# Changing an antibody Fv against a RelE/ParE family toxin

The starting design was an antibody Fv, with heavy (HC) and light (LC) variable domains, set against a largely helical surface of a type II toxin-antitoxin system RelE/ParE family toxin from Alphaproteobacteria. All structures and binding effects described here were inferred by computation, not observed in experiments.

Target sequence: MRLRWTPHARADLFRLADFLNEGEPGTGDALLHAMTPVTEQLLAHPRIGPAIGGARIRKWPIAGTPGIFLYMVRDDEILLLRLVPNRSDWQSLL

Starting design: VH: QVQLVQSGAEVKKPGASVKVSCKASGYTFTNKYIHWVRQAPGQGLEWMGYIDPLYDTTKYNEKFKGKATMTSDTSASTAYMELSSLRSDDTAVYYCARDSFYNHYFNYWGQGTTVTVSS VL: DIVMTQSPSTLSASVGDRVTITCKASQSVSKFLAWYQQKPGKAPKLLISDASTLQSGVPSRFSGSGSGTEFTLTISSLQPDDFATYFCQQGYSTPLTFGQGTKLEIK

Modelled complex:
């Protein structure tokens, strides 16, 4: 099982880190450094995040941050699609 | 150090167009949205829309669809807003403002650009 | 569109007074409410985010409270520098909307 970042998800990650650093210096950099443990949970339990409606897209929060991964499980990979705000209205921000 | 510097005041006749620029510095331009907010003389603030400069994607307040066009040039760290078919009620101060992608609060604003539309 | 209604429209007060400005949303905006100060000829300045989070460099006499549909901005002891117009803004959903403003006049 491999984890793959779309270009969009990668950009979202850097935006989250930048947001966290503006709130408290160093916290975004710490997240980027520690990202491997955060993603290991998804690799160990690919279907841990509930599916969105009947769609193939799943969501999983990043604990301690305002971010939620949007991802899909395909063949031998987890595809990270987006990293969105942890808000009920996040679709209206996109 | 974050700074948004807008182009200078404009005086236009009805039917003309105007393009306002907003040059950003002090941060990574593609990491934040740029919003446009107008303020007619003696009136309150009105959100016009935003641009995501990373993808050149926009969201417009429906009131300004067809009136405003928002673009950006990432190589110049500059956002633009063009107003078409100007009328006298387009006379206002136009602000650019930065958000953080994760919330829509504006902690940095440009100085404003006054657009005056008169015959 | 979420309509933001401020009250009062104009407020006259003296230095040292405690003043309160109210902002009401036409539907719940959760805690996603900001307050701005604007002086003549200047861009708005963000004072409060997320209903109650004071921005860096803003004097502690400013405070915000509320959630859902009703929010307040309070200045605990009015200073001469606080003469300005104040706006609330919901950050819950687009179109983003502002209140009509409250002009604070120093008596």
């Amino acid at each position: 099982m491999r984890l793959r970042w779309t270009p969009h998800a990668r950009a979202d990650l850097f935006r989250l880190a930048d947001f966290l650093n503006e709130g408290e210096p160093g916290t975004g950099d710490a997240l980027l450094h520690a990202m491997t443990p955060v993603t290991e949970q998804l690799l160990a339990h690919p279907r841990i995040g509930p599916a969105i409606g009947g769609a193939r897209i799943r969501k999983w929060p990043i604990a301690g941050t305002p971010g939620i991964f949007l991802y899909m499980v395909r063949d031998d990979e987890i595809l990270l699609l987006r990293l969105v705000p942890n808000r009920s209205d996040w679709q209206s921000l996109l | 150090q974050v700074q948004l510097v807008q182009s200078g005041a404009e005086v236009k006749k009805p039917g003309a167009s105007v393009k306002v620029s907003c040059k950003a510095s002090g941060y990574t331009f593609t990491n934040k949205y740029i919003h446009w907010v107008r303020q007619a003389p003696g009136q309150g603030l009105e959100w016009m829309g935003y641009i995501d400069p990373l993808y050149d994607t926009t969201k417009y307040n429906e009131k300004f669809k067809g009136k405003a066009t928002m673009t950006s040039d990432t190589s110049a760290s500059t956002a633009y807003m063009e107003l078409s078919s100007l009328r006298s009620d387009d006379t206002a101060v136009y602000y650019c403002a930065r958000d953080s992608f994760y919330n829509h609060y504006f902690n940095y604003w440009g100085q404003g650009t006054t657009v005056t539309v008169s015959s | 569109d979420i309509v933001m209604t401020q009250s009062p429209s104009t407020l006259s007060a003296s230095v040292g007074d405690r003043v309160t400005i109210t902002c009401k949303a036409s539907q719940s905006v959760s805690k996603f409410l900001a307050w701005y100060q604007q002086k003549p000829g200047k861009a708005p300045k963000l004072l409060i985010s997320d209903a109650s989070t004071l921005q860096s460099g803003v004097p502690s006499r400013f405070s915000g409270s509320g959630s859902g549909t009703e929010f307040t901005l309070t200045i605990s002891s009015l200073q001469p520098d606080d003469f300005a117009t104040y706006f609330c803004q919901q950050g819950y959903s687009t179109p983003l909307t502002f209140g009509q403003g409250t002009k604070l006049e120093i008596k």

Numbering runs sequentially along each chain rather than following an antibody scheme. Binder residues carry HC or LC; residues without either belong to the target.

Target Arg15 was surrounded by the heavy chain: HC Asp52 formed a salt bridge with it, HC Thr30 offered a backbone hydrogen bond, and HC Leu54 and HC Phe101 lay against it. Further along that helix, HC Lys32 paired with Asp18 and Glu22, and HC Arg98 with Glu22. In CDR-H3, HC Tyr102 rested on a hydrophobic patch of Leu16, Phe19, Pro66, Val84 and Pro85. The light chain met Arg87 through LC Phe32 and the backbones of LC Gly91 and LC Tyr92.

## HC Y55N + F101H + Y102R + LC T94P

Predicted affinity fell sharply, and the variant could not be placed reliably. HC Tyr55 had touched His8 and HC Phe101 Arg15, while LC Thr94 only grazed target Ser92. Putting a charge where HC Tyr102 met the hydrophobic patch was probably costly, although the four changes cannot be separated.

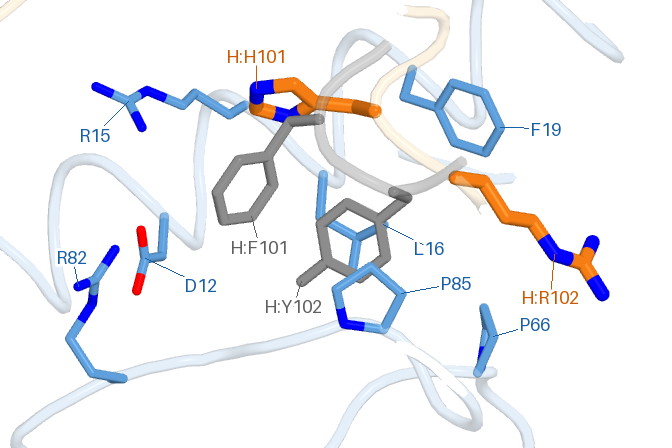
HC Y102R + F101H near target Arg15, Phe19 and Pro85, with old side chains gray, new ones orange and target residues blue. In every panel, a dashed line is a polar contact in that particular model; the text follows the consensus of the predictions, so the two can differ.

## HC N31Q + F101L

This pair brought a large fall in predicted affinity and left the binding geometry uncertain. HC Asn31 had only brushed Arg15 and Asp18. HC Phe101 had offered Arg15 an aromatic ring, a good partner for a flat guanidinium group, which leucine may have failed to replace.

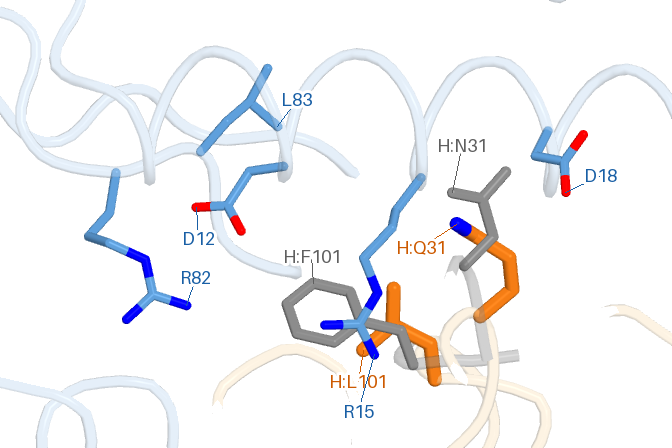
HC F101L + N31Q beside target Asp12, Arg15 and Asp18.

## HC R98I + LC Y92K

Predicted affinity fell, with no dependable structure to inspect. Isoleucine could not keep the salt bridge from HC Arg98 to Glu22. LC Tyr92 had leaned on Asp89 and bonded to Arg87, whose positive charge may have repelled the new lysine.

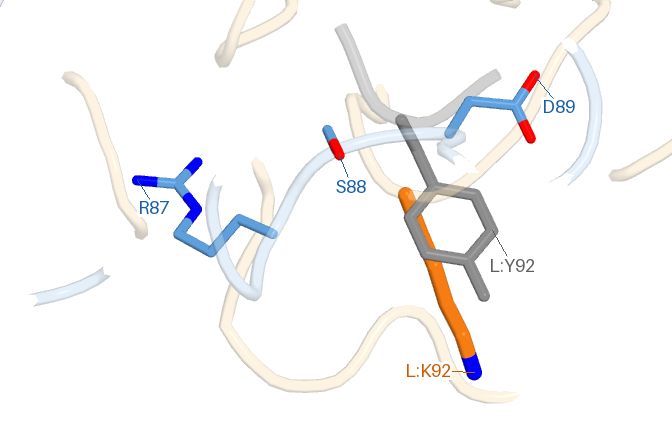
LC Y92K beside target Arg87, Ser88 and Asp89.

## HC S100T + N103L

Predicted affinity stayed about level, so the starting design remained the current lead. Where HC Asn103 had made glancing contact, HC Leu103 pressed against Phe19, Pro85 and Arg87, also bonding to Arg87 through its backbone. However, HC Thr100 touched Phe19 less than serine had, and HC Tyr102 left Leu16 and Phe19. Gains and losses seem to have cancelled.

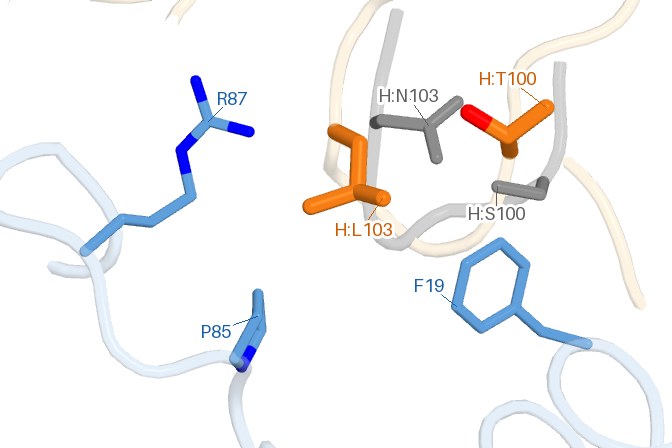
HC N103L + S100T with target Phe19, Pro85 and Arg87.

## HC Y55F + Y102D

The variant fell far below the current lead in predicted affinity and had no trustworthy placement. HC Y55F removed only a hydroxyl near His8. HC Y102D is the likelier cause, since burying a carboxylate among nonpolar residues strips away its water without supplying a partner.

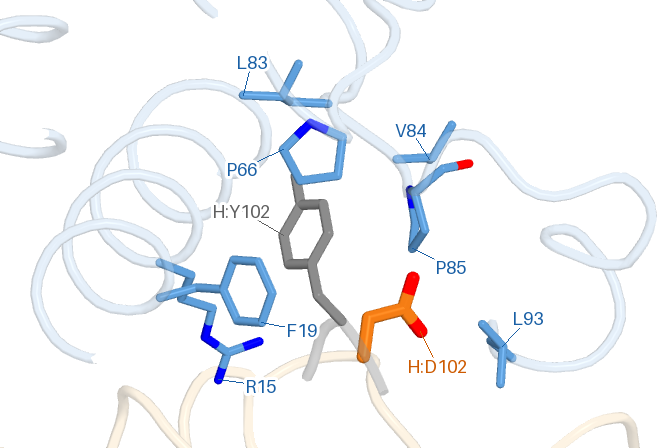
HC Y102D, laid onto the earlier design's pose, near target Phe19, Pro66, Val84 and Pro85.

## HC Y33L + LC Y92V

Replacing these tyrosines made predicted affinity fall steeply, and the complex could not be modelled with confidence. HC Tyr33 had only skimmed Arg15 and Leu93; LC Tyr92 had contacted Arg87 and Asp89. Those modest contacts do not readily explain so large a loss.

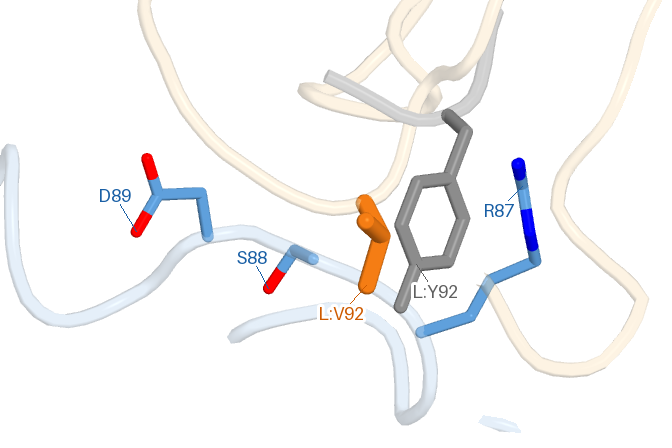
LC Y92V next to target Arg87, Ser88 and Asp89.

## HC D52W + R98N + F101G + N103Q

Predicted affinity fell a long way, and no clear binding mode emerged. The changes removed the charges that had paired HC Asp52 with Arg15 and HC Arg98 with Glu22, along with the ring of HC Phe101. Any of these could have mattered more than altering the faint contacts of HC Asn103.

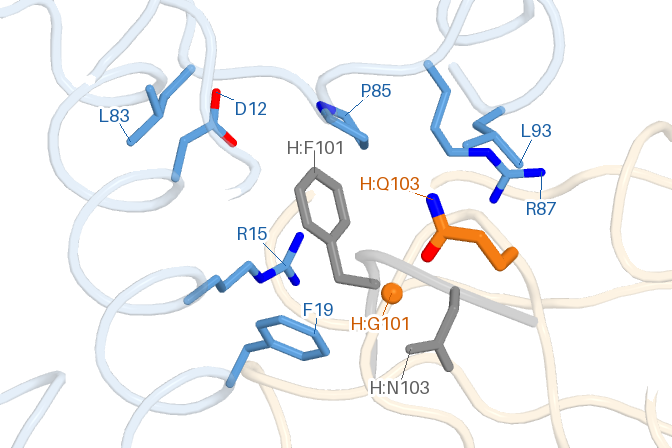
HC F101G + N103Q, overlaid on the earlier design's pose, with target Arg15, Phe19 and Arg87.

## HC K32Y + L54V + Y102F + LC T53S

A large fall in predicted affinity followed, leaving the variant's position unresolved. The changes removed the salt bridges of HC Lys32, shortened HC Leu54 beside Arg15 and took the hydroxyl from HC Tyr102. LC Thr53 had made no lasting contact. No single change could be blamed.

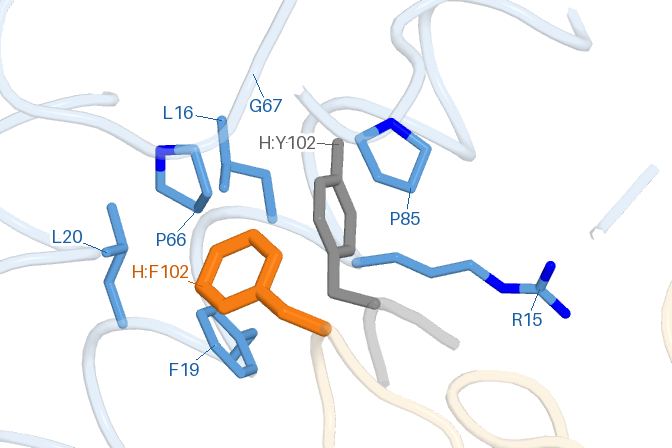
HC Y102F, superimposed on the earlier design's pose, among target Leu16, Phe19, Pro66 and Pro85.

## HC K32Y + D99S

Predicted affinity rose, and this variant became the current lead. In place of lysine's salt bridges, HC Tyr32 lay against Asp18 and Glu22 and hydrogen-bonded to Glu22. HC Asn31 gained a bond to Asp18 and HC Tyr55 one to Asp12, while the LC backbone bonds to Arg87 disappeared.

HC position 99 had no stable target contact before or after, but losing its negative charge may have helped near an acidic surface. Either change could have contributed.

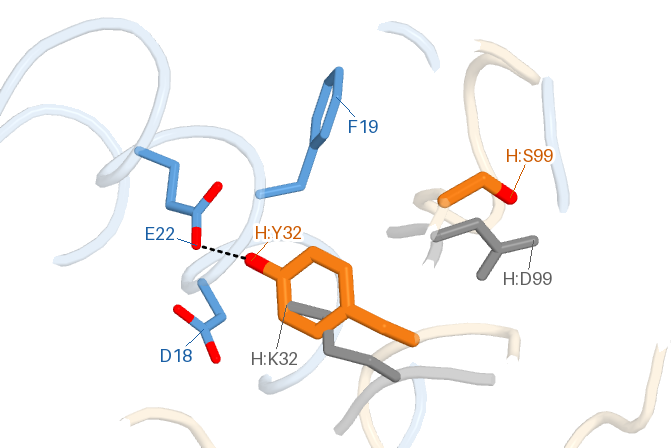
HC K32Y + D99S with target Asp18, Phe19 and Glu22.

## HC N103S + N107K

With this pair, predicted affinity rose, and both changes joined the current lead. HC Ser103 settled against Phe19, which asparagine had only grazed, while HC Lys107 gave up a faint contact with Glu22. HC Tyr102 gained contact with Arg15 and a bond to the Asp12 backbone, and HC Lys59 bonded to the backbone of target Ser92. The smaller serine may have let CDR-H3 seat more closely, though it was not tested alone.

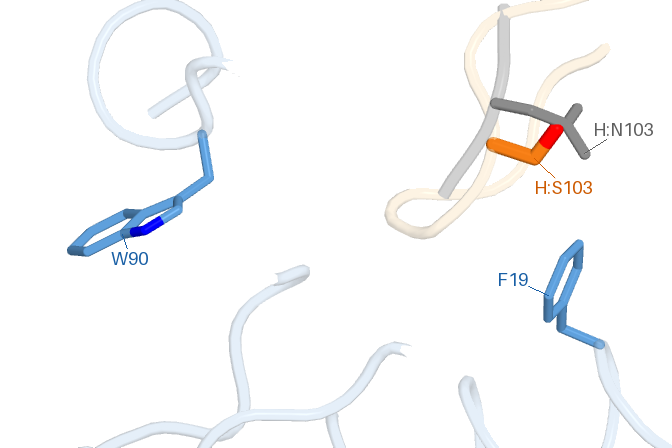
HC N103S near target Phe19 and Trp90.

## HC N31Y + LC F32Y

Predicted affinity fell relative to the current lead. HC Tyr31 spread across Phe14, Arg15 and Asp18 but lacked asparagine's hydrogen bond to Asp18. It gained a backbone bond to Arg15 as HC Thr30 lost its own, and HC Tyr102 slipped from Arg15 and Leu83. LC Tyr32 met Arg87 as phenylalanine had. The losses may have outweighed the broader contact.

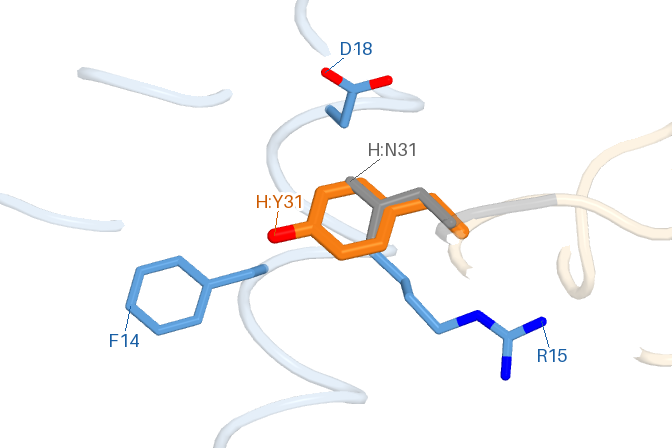
HC N31Y against target Phe14, Arg15 and Asp18.

## HC Y32G + Y33N

Removing both rings caused a steep fall in predicted affinity. HC Gly32 lost tyrosine's contact with Asp18 and its bond to Glu22, and HC Asn33 no longer reached Leu93. Glycine probably left that stretch of helix uncovered and may also have loosened CDR-H1.

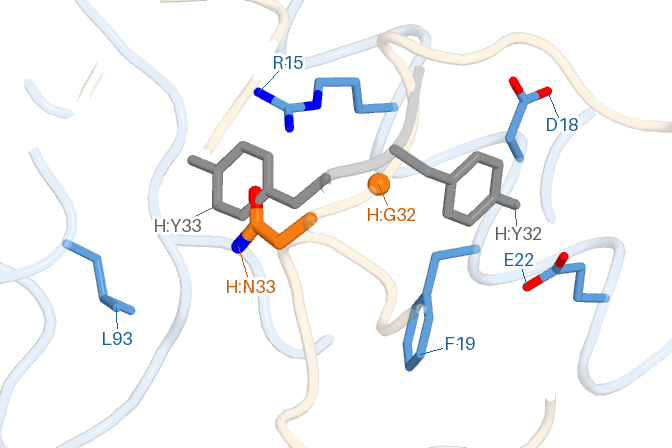
HC Y32G + Y33N with target Arg15, Asp18, Glu22 and Leu93.

## HC L54W + Y55K + S103I + LC T94A

Here predicted affinity fell heavily. HC Trp54 extended beyond Arg15 to Pro7, His8 and Ala11, while HC Lys55 and HC Ile103 kept the contacts with His8 and Phe19, respectively. LC Ala94 lost the hydrogen bonds that threonine made to target Ser92 in the current lead, and scarcely reached Leu93. More contact at one edge apparently did not compensate for losses at the other.

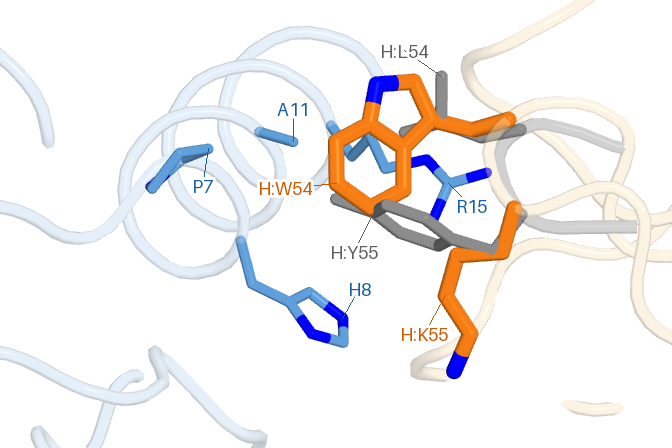
HC L54W + Y55K beside target Pro7, His8, Ala11 and Arg15.

## HC Y32G + L54F

The result was a sharp fall in predicted affinity. HC Gly32 made no persistent contact, abandoning Asp18 and Glu22, and HC Phe54 touched Ala11 instead of Arg15. Both variants containing HC Y32G fared poorly, which suggests that the tyrosine mattered, although each carried a second change.

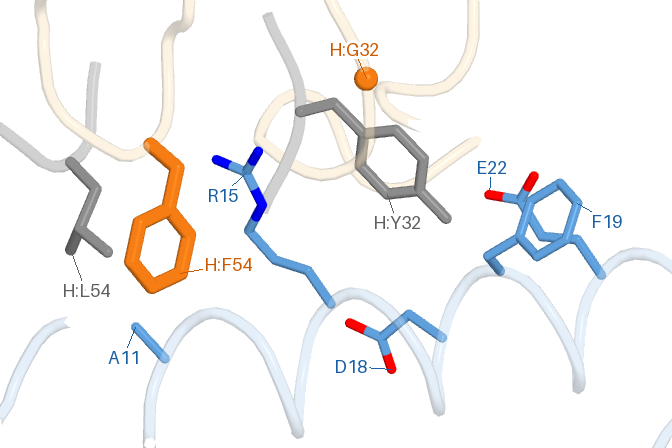
HC L54F + Y32G near target Ala11, Arg15, Asp18 and Glu22.

## HC T30L + N31M

Predicted affinity fell with these changes. HC Leu30 preserved the backbone bond to Arg15. HC Met31 reached Phe14 and stayed on Arg15, but could not donate asparagine's hydrogen bond to Asp18. That loss may have contributed, along with the release of Leu93 by HC His104 and of target Ser92 by HC Lys59.

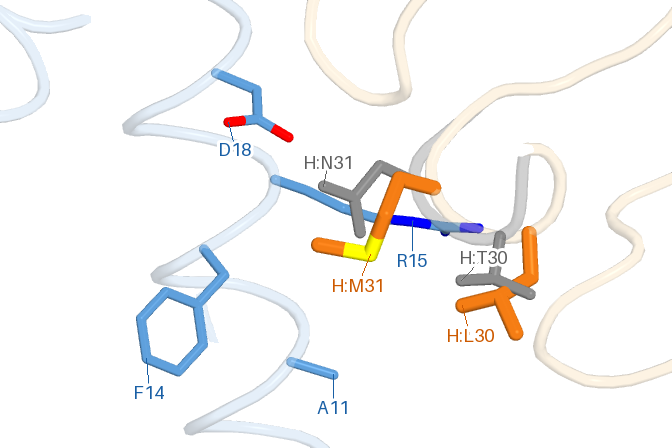
HC N31M + T30L with target Phe14, Arg15 and Asp18.

## HC F29I + N31Y + LC F32Y + Y92S

Predicted affinity rose, and all four changes entered the current lead. HC Tyr31 again traded a bond to Asp18 for contact across Phe14, Arg15 and Asp18, and LC Tyr32 stayed on Arg87. Whereas LC Tyr92 had rested on Ser88 and Asp89, LC Ser92 bonded through its backbone to target Arg87 and Ser92. HC Tyr32 gained bonds to Asp18 and the Phe19 backbone.

HC N31Y + LC F32Y alone had lowered predicted affinity, so adding HC F29I + LC Y92S made the difference. Serine may have let CDR-L3 approach more closely; HC position 29 had no consistent target contact, so any effect there was presumably indirect.

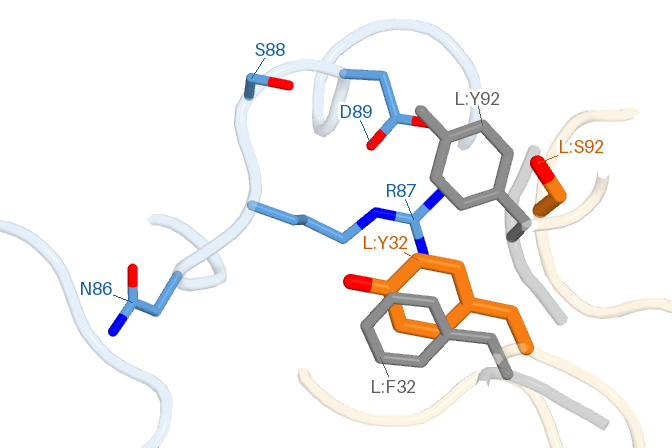
LC Y92S + F32Y beside target Arg87, Ser88 and Asp89.

## HC T30Y + Y55W

These larger rings made predicted affinity fall sharply. HC Tyr30 retained the backbone bond to Arg15, and HC Trp55 reached Pro7 as well as His8. Elsewhere, HC Phe101 left Val84 for Asp12 and Arg15, HC Tyr32 lost its bond to Phe19, and HC Lys59 left Leu94. Bulk at the rim may have disturbed the fit further in.

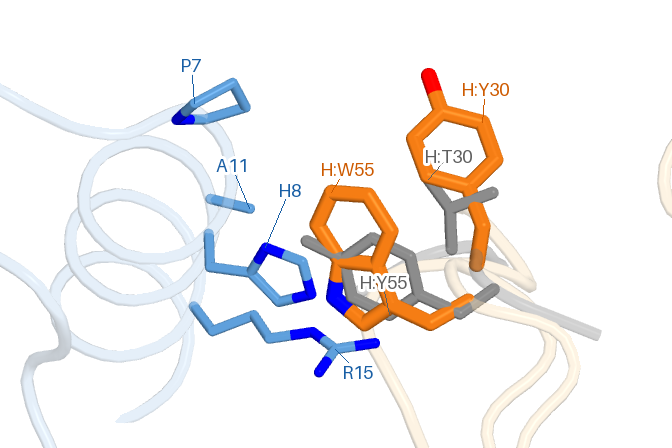
HC Y55W + T30Y near target Pro7, His8, Ala11 and Arg15.

## The final design

The best design carried HC F29I + N31Y + K32Y + D99S + N103S + N107K and LC F32Y + Y92S. Its predicted affinity was far above that of the start, and its interface was modelled with confidence.

Final sequence: VH: QVQLVQSGAEVKKPGASVKVSCKASGYTITYYYIHWVRQAPGQGLEWMGYIDPLYDTTKYNEKFKGKATMTSDTSASTAYMELSSLRSDDTAVYYCARSSFYSHYFKYWGQGTTVTVSS VL: DIVMTQSPSTLSASVGDRVTITCKASQSVSKYLAWYQQKPGKAPKLLISDASTLQSGVPSRFSGSGSGTEFTLTISSLQPDDFATYFCQQGSSTPLTFGQGTKLEIK

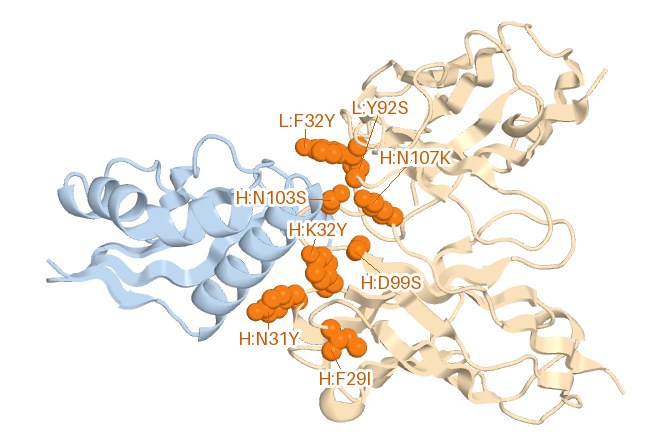
The whole final complex, with the target pale blue, the binder pale orange and side chains that differ from the start as orange spheres.

## What this target wants from a binder

Along the target helix from Phe14 to Glu22, the predictions favor rings that can also hydrogen-bond, supported by complementary charges. HC Tyr31 and HC Tyr32 covered this surface, while HC Asp52 paired with Arg15 and HC Arg98 with Glu22.

On the hydrophobic patch, they favor aromatic residues in CDR-H3. HC Phe101 finished against Val84, Pro85, Trp90 and Leu94. HC Tyr102 lay among Leu16, Phe19, Val84 and Pro85 and bonded to the backbones of Asp12 and Leu83, with small serines at HC 100 and 103 beside Phe19.

From Arg87 to Leu94, they favor an aromatic residue at LC 32 and close hydrogen bonding from CDR-L3, provided here by LC Gly91, LC Ser92 and LC Thr94.

The predictions argue against charge at HC 102, glycine at HC 32, replacing HC Tyr33 or HC Phe101, breaking the remaining salt bridges, and adding bulk at HC 30, 54 or 55. Because every variant combined changes, these preferences are inferences from combinations, and a change's value can depend on what accompanies it.